Interviewer: The target is protein TusB from Enterobacterales: MLHTLMTSPFRCDLSAILRLLAAGDDVLLLQDGVIAALDGSAPLEALLKAPINLYVLKEDLEARGLLAQISPRATVVGYTDFIQLAVRNPQQMAW

The starting minibinder is: SRAELERQWDDTSDQPEAVSLGTLAALRQVQADAKRSRESPAEGIARVADAFISSMEALTKRMLDLRRRILAA

Modelled complex:
């Protein structure tokens, strides 16, 4: 399943997201959601307790000046990768 | 005027999320239509991808231009 987070993990019900994560799920961070990829952050550690694939959109990191501060445990991806993730996951949930 | 530029910023700054959500919906629709007609979704996916990337690049340019003009006003 693909989970997309477009809002700050500090402004949404992160616990609901965490309860729905399953092994092998893809999580893509977009817009203000890219804050969840910040190295050393509590949202990052919570997400990575599940064996999921974590992705973060480069363009949204650059717009916020955060690219140098994200964890190496998140994979930085572009717009083409957004499309590929959406296509390979028949089930999707936007947060 | 600065007020007009700030209204344009507000209208534009909400569009990236809307474009992303619309793209996800469009991709689901393309794949569902292809499955129903027993055809490949590849051309429809490429068309949605091109529209998505073009829209996001245009929005980025517009927002950068608006920000520059607001700061100069």
């Amino acid at each position: 399943m693909l989970h997309t987070l477009m809002t700050s993990p500090f402004r949404c019900d992160l616990s609901a997201i965490l309860r729905l994560l399953a092994a092998g799920d893809d999580v893509l961070l977009l817009q203000d959601g890219v804050i969840a990829a910040l190295d050393g952050s509590a949202p990052l550690e919570a997400l990575l307790k599940a064996p999921i694939n974590l992705y973060v959109l480069k363009e949204d990191l650059e717009a916020r000046g955060l690219l140098a501060q994200i964890s190496p445990r998140a994979t930085v991806v572009g717009y083409t990768d957004f499309i590929q993730l959406a296509v390979r996951n028949p089930q999707q949930m936007a947060w | 005027s600065r007020a007009e530029l700030e209204r344009q910023w507000d209208d534009t700054s909400d569009q990236p999320e809307a474009v992303s959500l619309g793209t996800l919906a469009a991709l689901r629709q393309v794949q569902a239509d292809a499955k129903r007609s027993r055809e490949s979704p590849a051309e429809g996916i490429a068309r949605v991808a091109d529209a998505f990337i073009s829209s996001m690049e245009a929005l980025t340019k517009r927002m950068l231009d608006l920000r520059r003009r607001i700061l100069a006003a």

Designer: All structures and binding effects here are computed predictions, not experimental findings.

Interviewer: Is it true that mutating the binder with L24F and T60V would leave binding unaffected?

Designer: No, predicted binding drops sharply. Binder Leu24, on helix 1, rests against target Phe82, while Thr60, on helix 2, only grazes target Tyr79. The variant has no reliable placement on the target. A rigid ring may fit poorly where leucine sits, but either mutation could be responsible. The starting design remains the current lead.

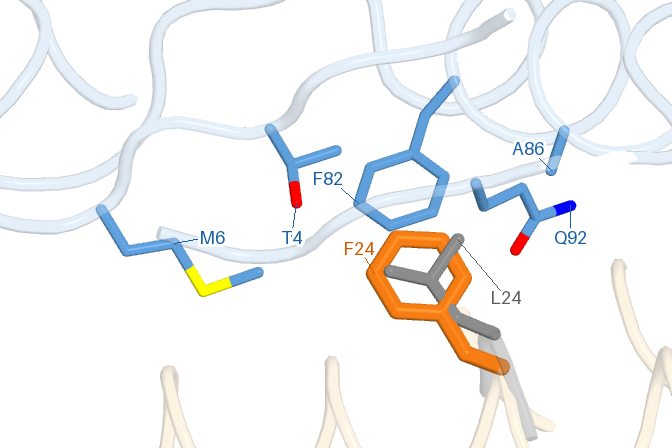
L24F is overlaid on the earlier pose, with the old side chain gray, the new one orange, and target Thr4, Met6, Phe82, Ala86 and Gln92 blue. Throughout, dashed lines are the polar contacts of just the one model drawn; the text counts only contacts that most of the models share.

Interviewer: Is the variant with E17Y and I45F going to bind worse?

Designer: Yes, it is predicted to be far worse. Binder Glu17 on helix 1 lies against target Met6, and binder Ile45 on helix 2 against target Val87. Both new aromatic side chains keep those partners, so the contacts don't explain the loss.

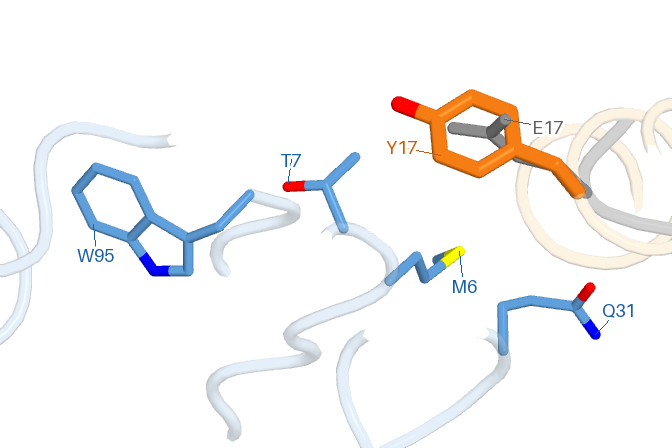
E17Y is shown with target Met6, Thr7, Gln31 and Trp95.

Interviewer: Is Q31I worth synthesizing if my goal is tighter binding?

Designer: No, it is expected to bind worse. The binder's Gln31, on helix 1, hydrogen-bonds to the backbone of target Val87. Isoleucine has no polar group to make that bond and only brushes the valine, which suggests that the amide matters even beside a hydrophobic residue.

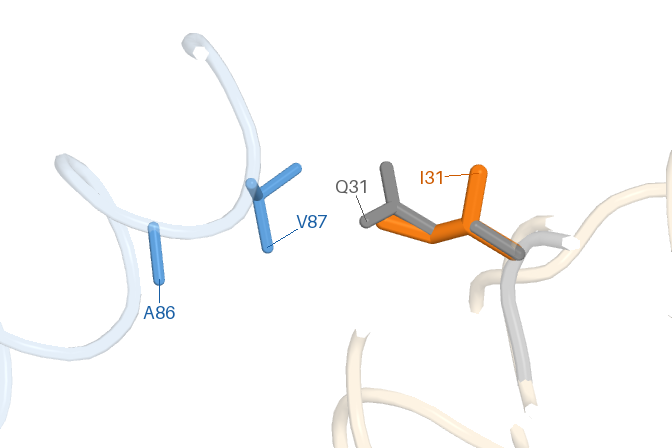
Binder mutation Q31I appears beside target Ala86 and Val87.

Interviewer: Would M56V leave binding as it is?

Designer: No, modelled binding falls steeply. Binder Met56, on helix 2, lies against target Tyr79, and with valine there is no dependable bound arrangement. The short, branched side chain probably cannot reach the ring as flexible methionine does, and it is also less suited to a helix.

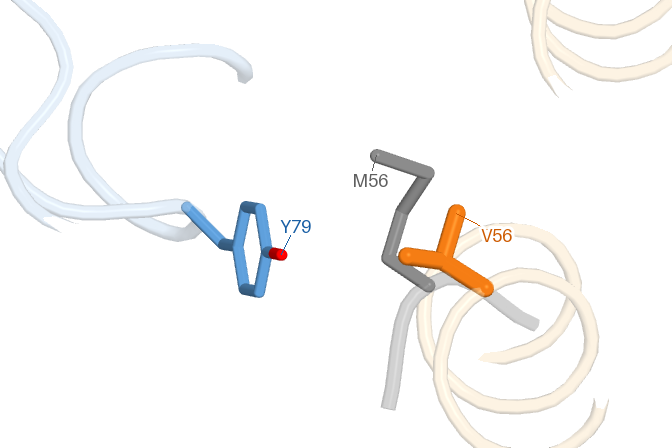
M56V is superimposed on the earlier pose beside target Tyr79.

Interviewer: Will L24S with L27E bind worse?

Designer: Yes, much worse in the prediction. These helix 1 leucines cover target Phe82 and Ile83, respectively, and the variant finds no convincing way to dock. A small polar serine and a charged glutamate are probably poor partners for that hydrophobic surface, though their effects can't be separated.

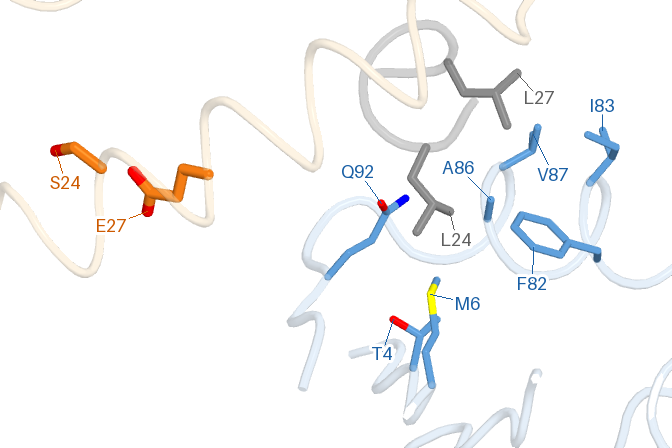
L24S and L27E are overlaid on the earlier pose, with target residues including Phe82, Ile83 and Val87.

Interviewer: For tighter binding, is E17R with T60N worth making?

Designer: Yes, likely so, as predicted binding improves. Binder Arg17 keeps the contact with target Met6 and adds a hydrogen bond to the backbone of target Trp95. Binder Asn60 hydrogen-bonds to target Tyr79, which threonine hardly reaches. Elsewhere, binder Pro16 meets target Gln31, and binder Arg67 bonds to the backbone of target Ala63. The added hydrogen bonds plausibly help, but neither mutation can take sole credit. Both are carried forward in the current lead.

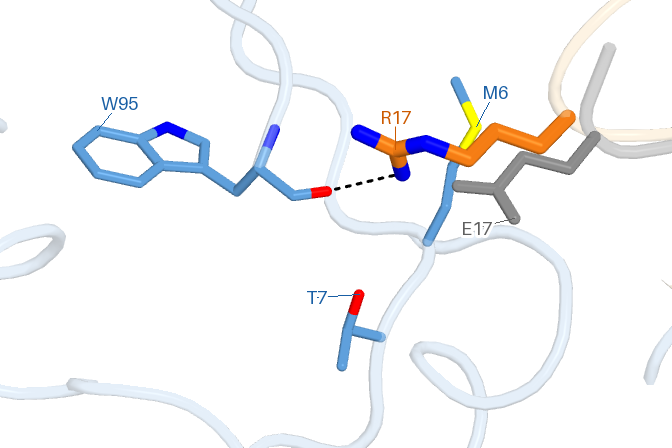
E17R is shown with target Met6, Thr7 and Trp95.

Interviewer: Is binding unaffected by L24E together with F52Y?

Designer: No, computed binding weakens greatly. Binder Leu24 touches target Phe82, and binder Phe52, on helix 2, nestles among target Tyr79, Phe82 and Ile83. The variant's placement is uncertain. Burying a charge, a hydroxyl or both in this hydrophobic cluster is probably costly.

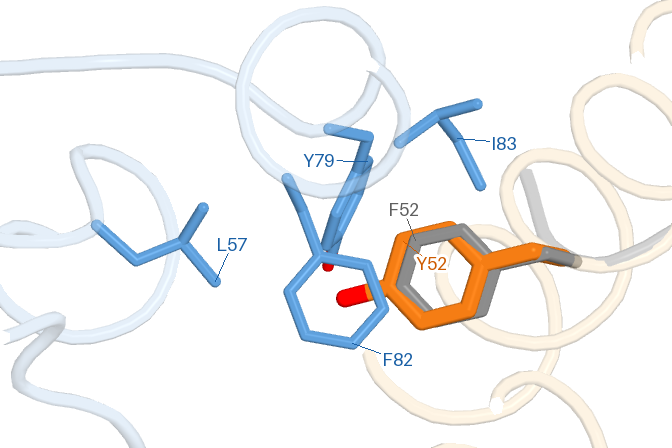
F52Y is laid onto the earlier pose among target Leu57, Tyr79, Phe82 and Ile83.

Interviewer: Is the M63R variant going to bind worse?

Designer: Yes, it is predicted to be far worse, with no trustworthy bound structure. Binder Met63, on helix 2, has no consistent contact with the target in the current lead, so lost contacts don't account for this result.

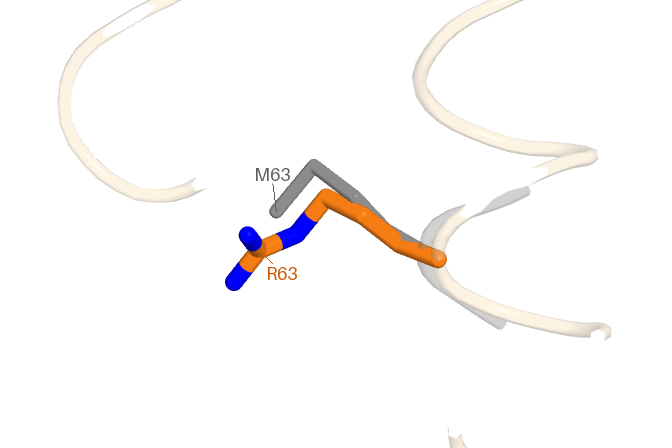
M63R is overlaid on the earlier pose, with no target residue close enough to draw.

Interviewer: Should I synthesize P16I with N60L to get tighter binding?

Designer: No, expect much weaker binding. Binder Pro16, on helix 1, sits against target Gln31, and binder Asn60 hydrogen-bonds to target Tyr79. The variant cannot be placed reliably. Leucine's inability to make that bond may contribute, as may a change in local helix shape when isoleucine replaces proline.

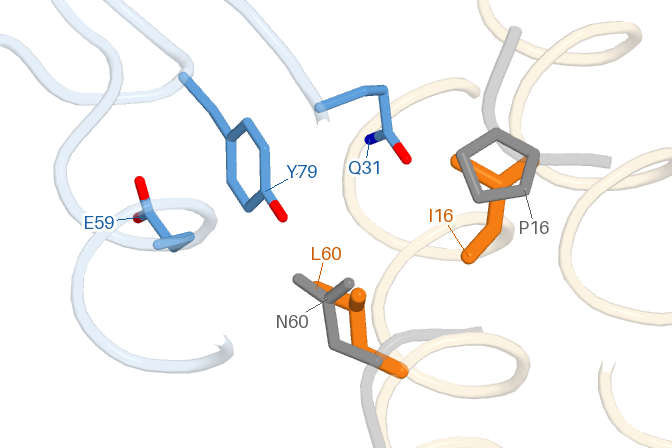
N60L and P16I are superimposed on the earlier pose with target Gln31, Glu59 and Tyr79.

Interviewer: Is it true that Q31V with A49F would make no difference?

Designer: No, predicted binding drops a long way, and no clear docking emerges. Binder Gln31 touches target Val87 and bonds to its backbone, a bond valine's side chain cannot form. Binder Ala49, on helix 2, sits against target Ile83, where phenylalanine may be too bulky. Either could contribute.

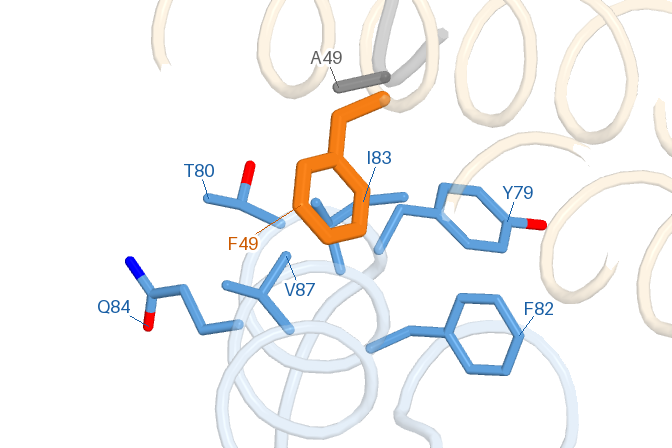
A49F is laid onto the earlier pose near target Tyr79, Thr80, Phe82, Ile83, Gln84 and Val87.

Interviewer: Does L27V with F52R bind worse?

Designer: Yes, far worse as modelled. Binder Leu27 and Phe52 both contact target Ile83, and Phe52 also meets target Tyr79 and Phe82. The variant has no well-defined position on the target. Valine shortens one side chain and arginine brings in a charge, so the pair probably disrupts this hydrophobic packing.

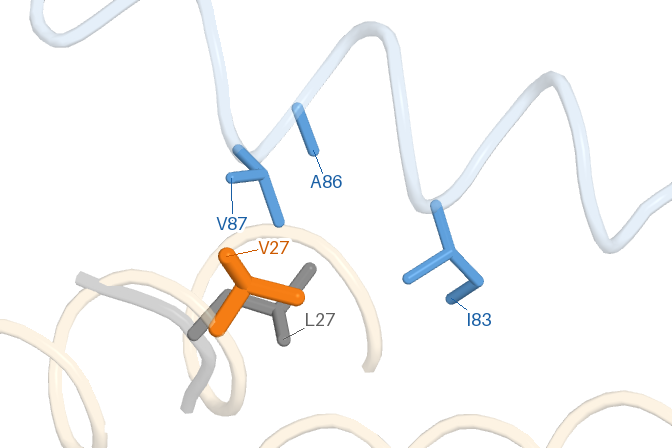
L27V appears with target Ile83, Ala86 and Val87.

Interviewer: Is S20K with R28L worth synthesizing for tighter binding?

Designer: Yes, it is predicted to bind better. Both sit on helix 1. Binder Ser20 touches target Met6, whereas the longer lysine lies along target Gln31 and Phe82, hydrogen-bonds to that glutamine and forms a salt bridge with target Asp60. Binder Arg28 only skims target Gln92, while leucine settles against target Pro90 and Gln92.

Elsewhere, binder Trp9 gains contacts with target Ala63 and Arg64, and the backbone of binder Ser13 bonds to target Gln31. The binder gives up Pro16's packing on target Gln31, Arg17's bond to target Trp95 and Asn60's bond to target Tyr79. The gains apparently outweigh the losses, and both mutations join the current lead.

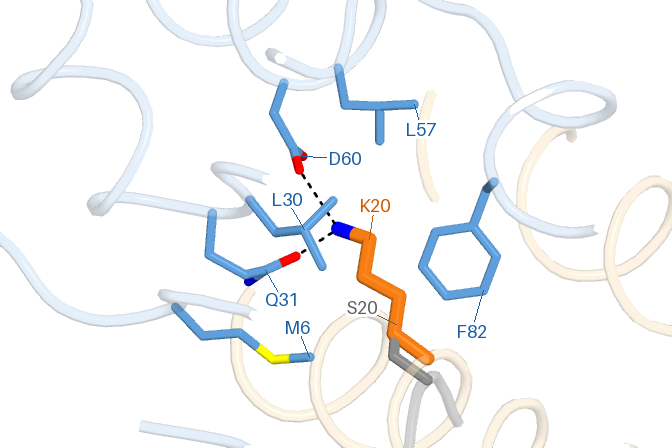
S20K is shown with target Met6, Leu30, Gln31, Leu57, Asp60 and Phe82.

Interviewer: Would L28Q with M56Y leave binding unchanged?

Designer: No, computed binding falls heavily, leaving no credible bound arrangement. The mutations replace binder Leu28, against target Pro90 and Gln92, and binder Met56, against target Tyr79. Together with M56V, this hints that methionine's flexible shape suits the site, but L28Q may share the blame.

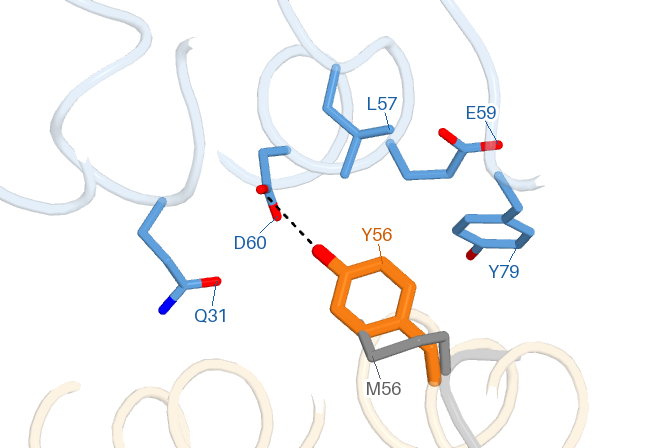
M56Y appears with target Gln31, Leu57, Glu59, Asp60 and Tyr79.

Interviewer: Is K20I with L28Q going to bind worse?

Designer: Yes, predicted binding is weaker. Binder Ile20 touches target Met6, Leu30, Gln31 and Phe82, but lacks lysine's hydrogen bond and salt bridge. Binder Gln28 scarcely reaches target Pro90 and Gln92. Binder Pro16 regains target Gln31, while the binder's Trp9 contacts and Ser13 backbone bond disappear. Hydrophobic contact at position 20 seemingly cannot offset the combined losses.

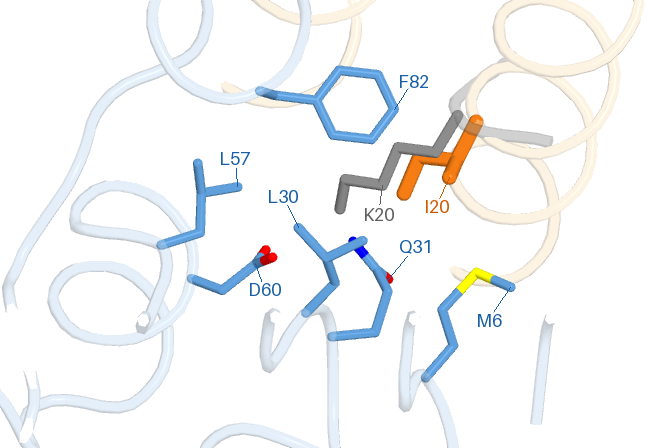
K20I is shown among target Met6, Leu30, Gln31, Leu57, Asp60 and Phe82.

Interviewer: If I want tighter binding, is L28E with N60E worth making?

Designer: No, it is expected to bind worse. Binder Asn60 now rests against target Glu59, and glutamate instead touches and hydrogen-bonds to target Tyr79. However, binder Glu28 makes no lasting target contact, and the Trp9 contacts and Ser13 backbone bond vanish again. Losing leucine's packing may outweigh the new bond, although neither mutation is tested alone.

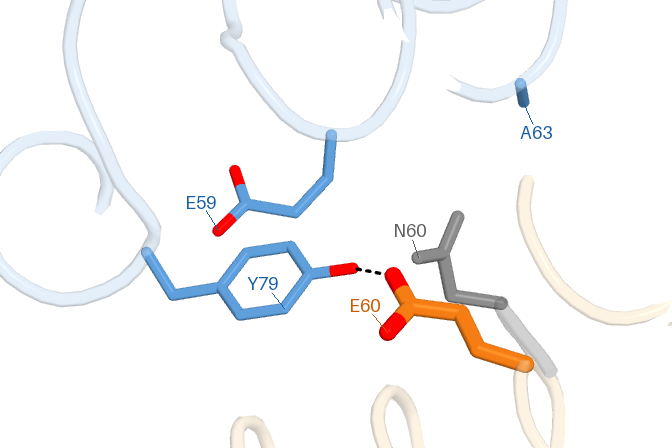
N60E appears with target Glu59, Ala63 and Tyr79.

Interviewer: Is it true that P16M would leave binding unaffected?

Designer: No, predicted binding rises, and this becomes the current lead. Binder Pro16 only grazes target Gln31, and methionine is just as lightly in touch with target Gln31, Asp60 and Tyr79. The clearer changes lie elsewhere. Binder Ser13 gains hydrogen bonds to target Gln31 and Arg64, and binder Met63 meets target Ala63, while binder Leu28 and Ile53 lose their packing on target Pro90 and Tyr79, respectively. Proline distorts helices, so methionine may let helix 1 sit better. Removing proline is no guarantee, though, given the result for P16I with N60L.

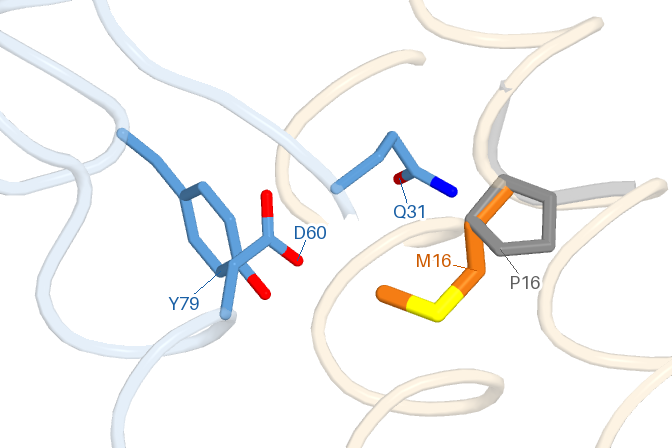
P16M is shown with target Gln31, Asp60 and Tyr79.

Interviewer: Which design is best overall?

Designer: The one carrying P16M, E17R, S20K, R28L and T60N, which is predicted to bind far better than the start, with a confidently modelled interface: SRAELERQWDDTSDQMRAVKLGTLAALLQVQADAKRSRESPAEGIARVADAFISSMEALNKRMLDLRRRILAA

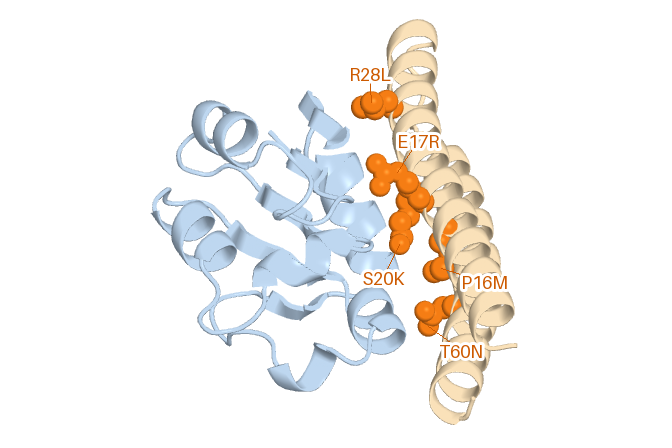
The whole final complex shows the target in pale blue and the binder in pale orange, with side chains that differ from the start as orange spheres.

Interviewer: What does this target want from a binder?

Designer: The predictions favor a closely fitted hydrophobic face over target Tyr79, Phe82, Ile83 and Val87. The binder supplies it with aliphatic Leu24, Leu27 and Ile45, small Ala49, aromatic Phe52 and flexible Met56. Binder Leu21 and Leu28 extend it to target Met6 and Gln92, and Trp9 covers target Ala63 and Arg64.

Around that face, they favor polar side chains with specific partners: binder Lys20 for target Asp60 and Gln31, Ser13 for target Gln31 and Arg64, Arg17 for the backbone of target Met6, and the binder's own Gln31 for the backbone of target Val87. Methionine is preferred to proline at binder position 16.

They disfavor Q31I, M56V and M63R individually. They also argue against adding charge or bulk to the hydrophobic face, or replacing Leu28 with a polar residue, although that evidence comes from paired mutations.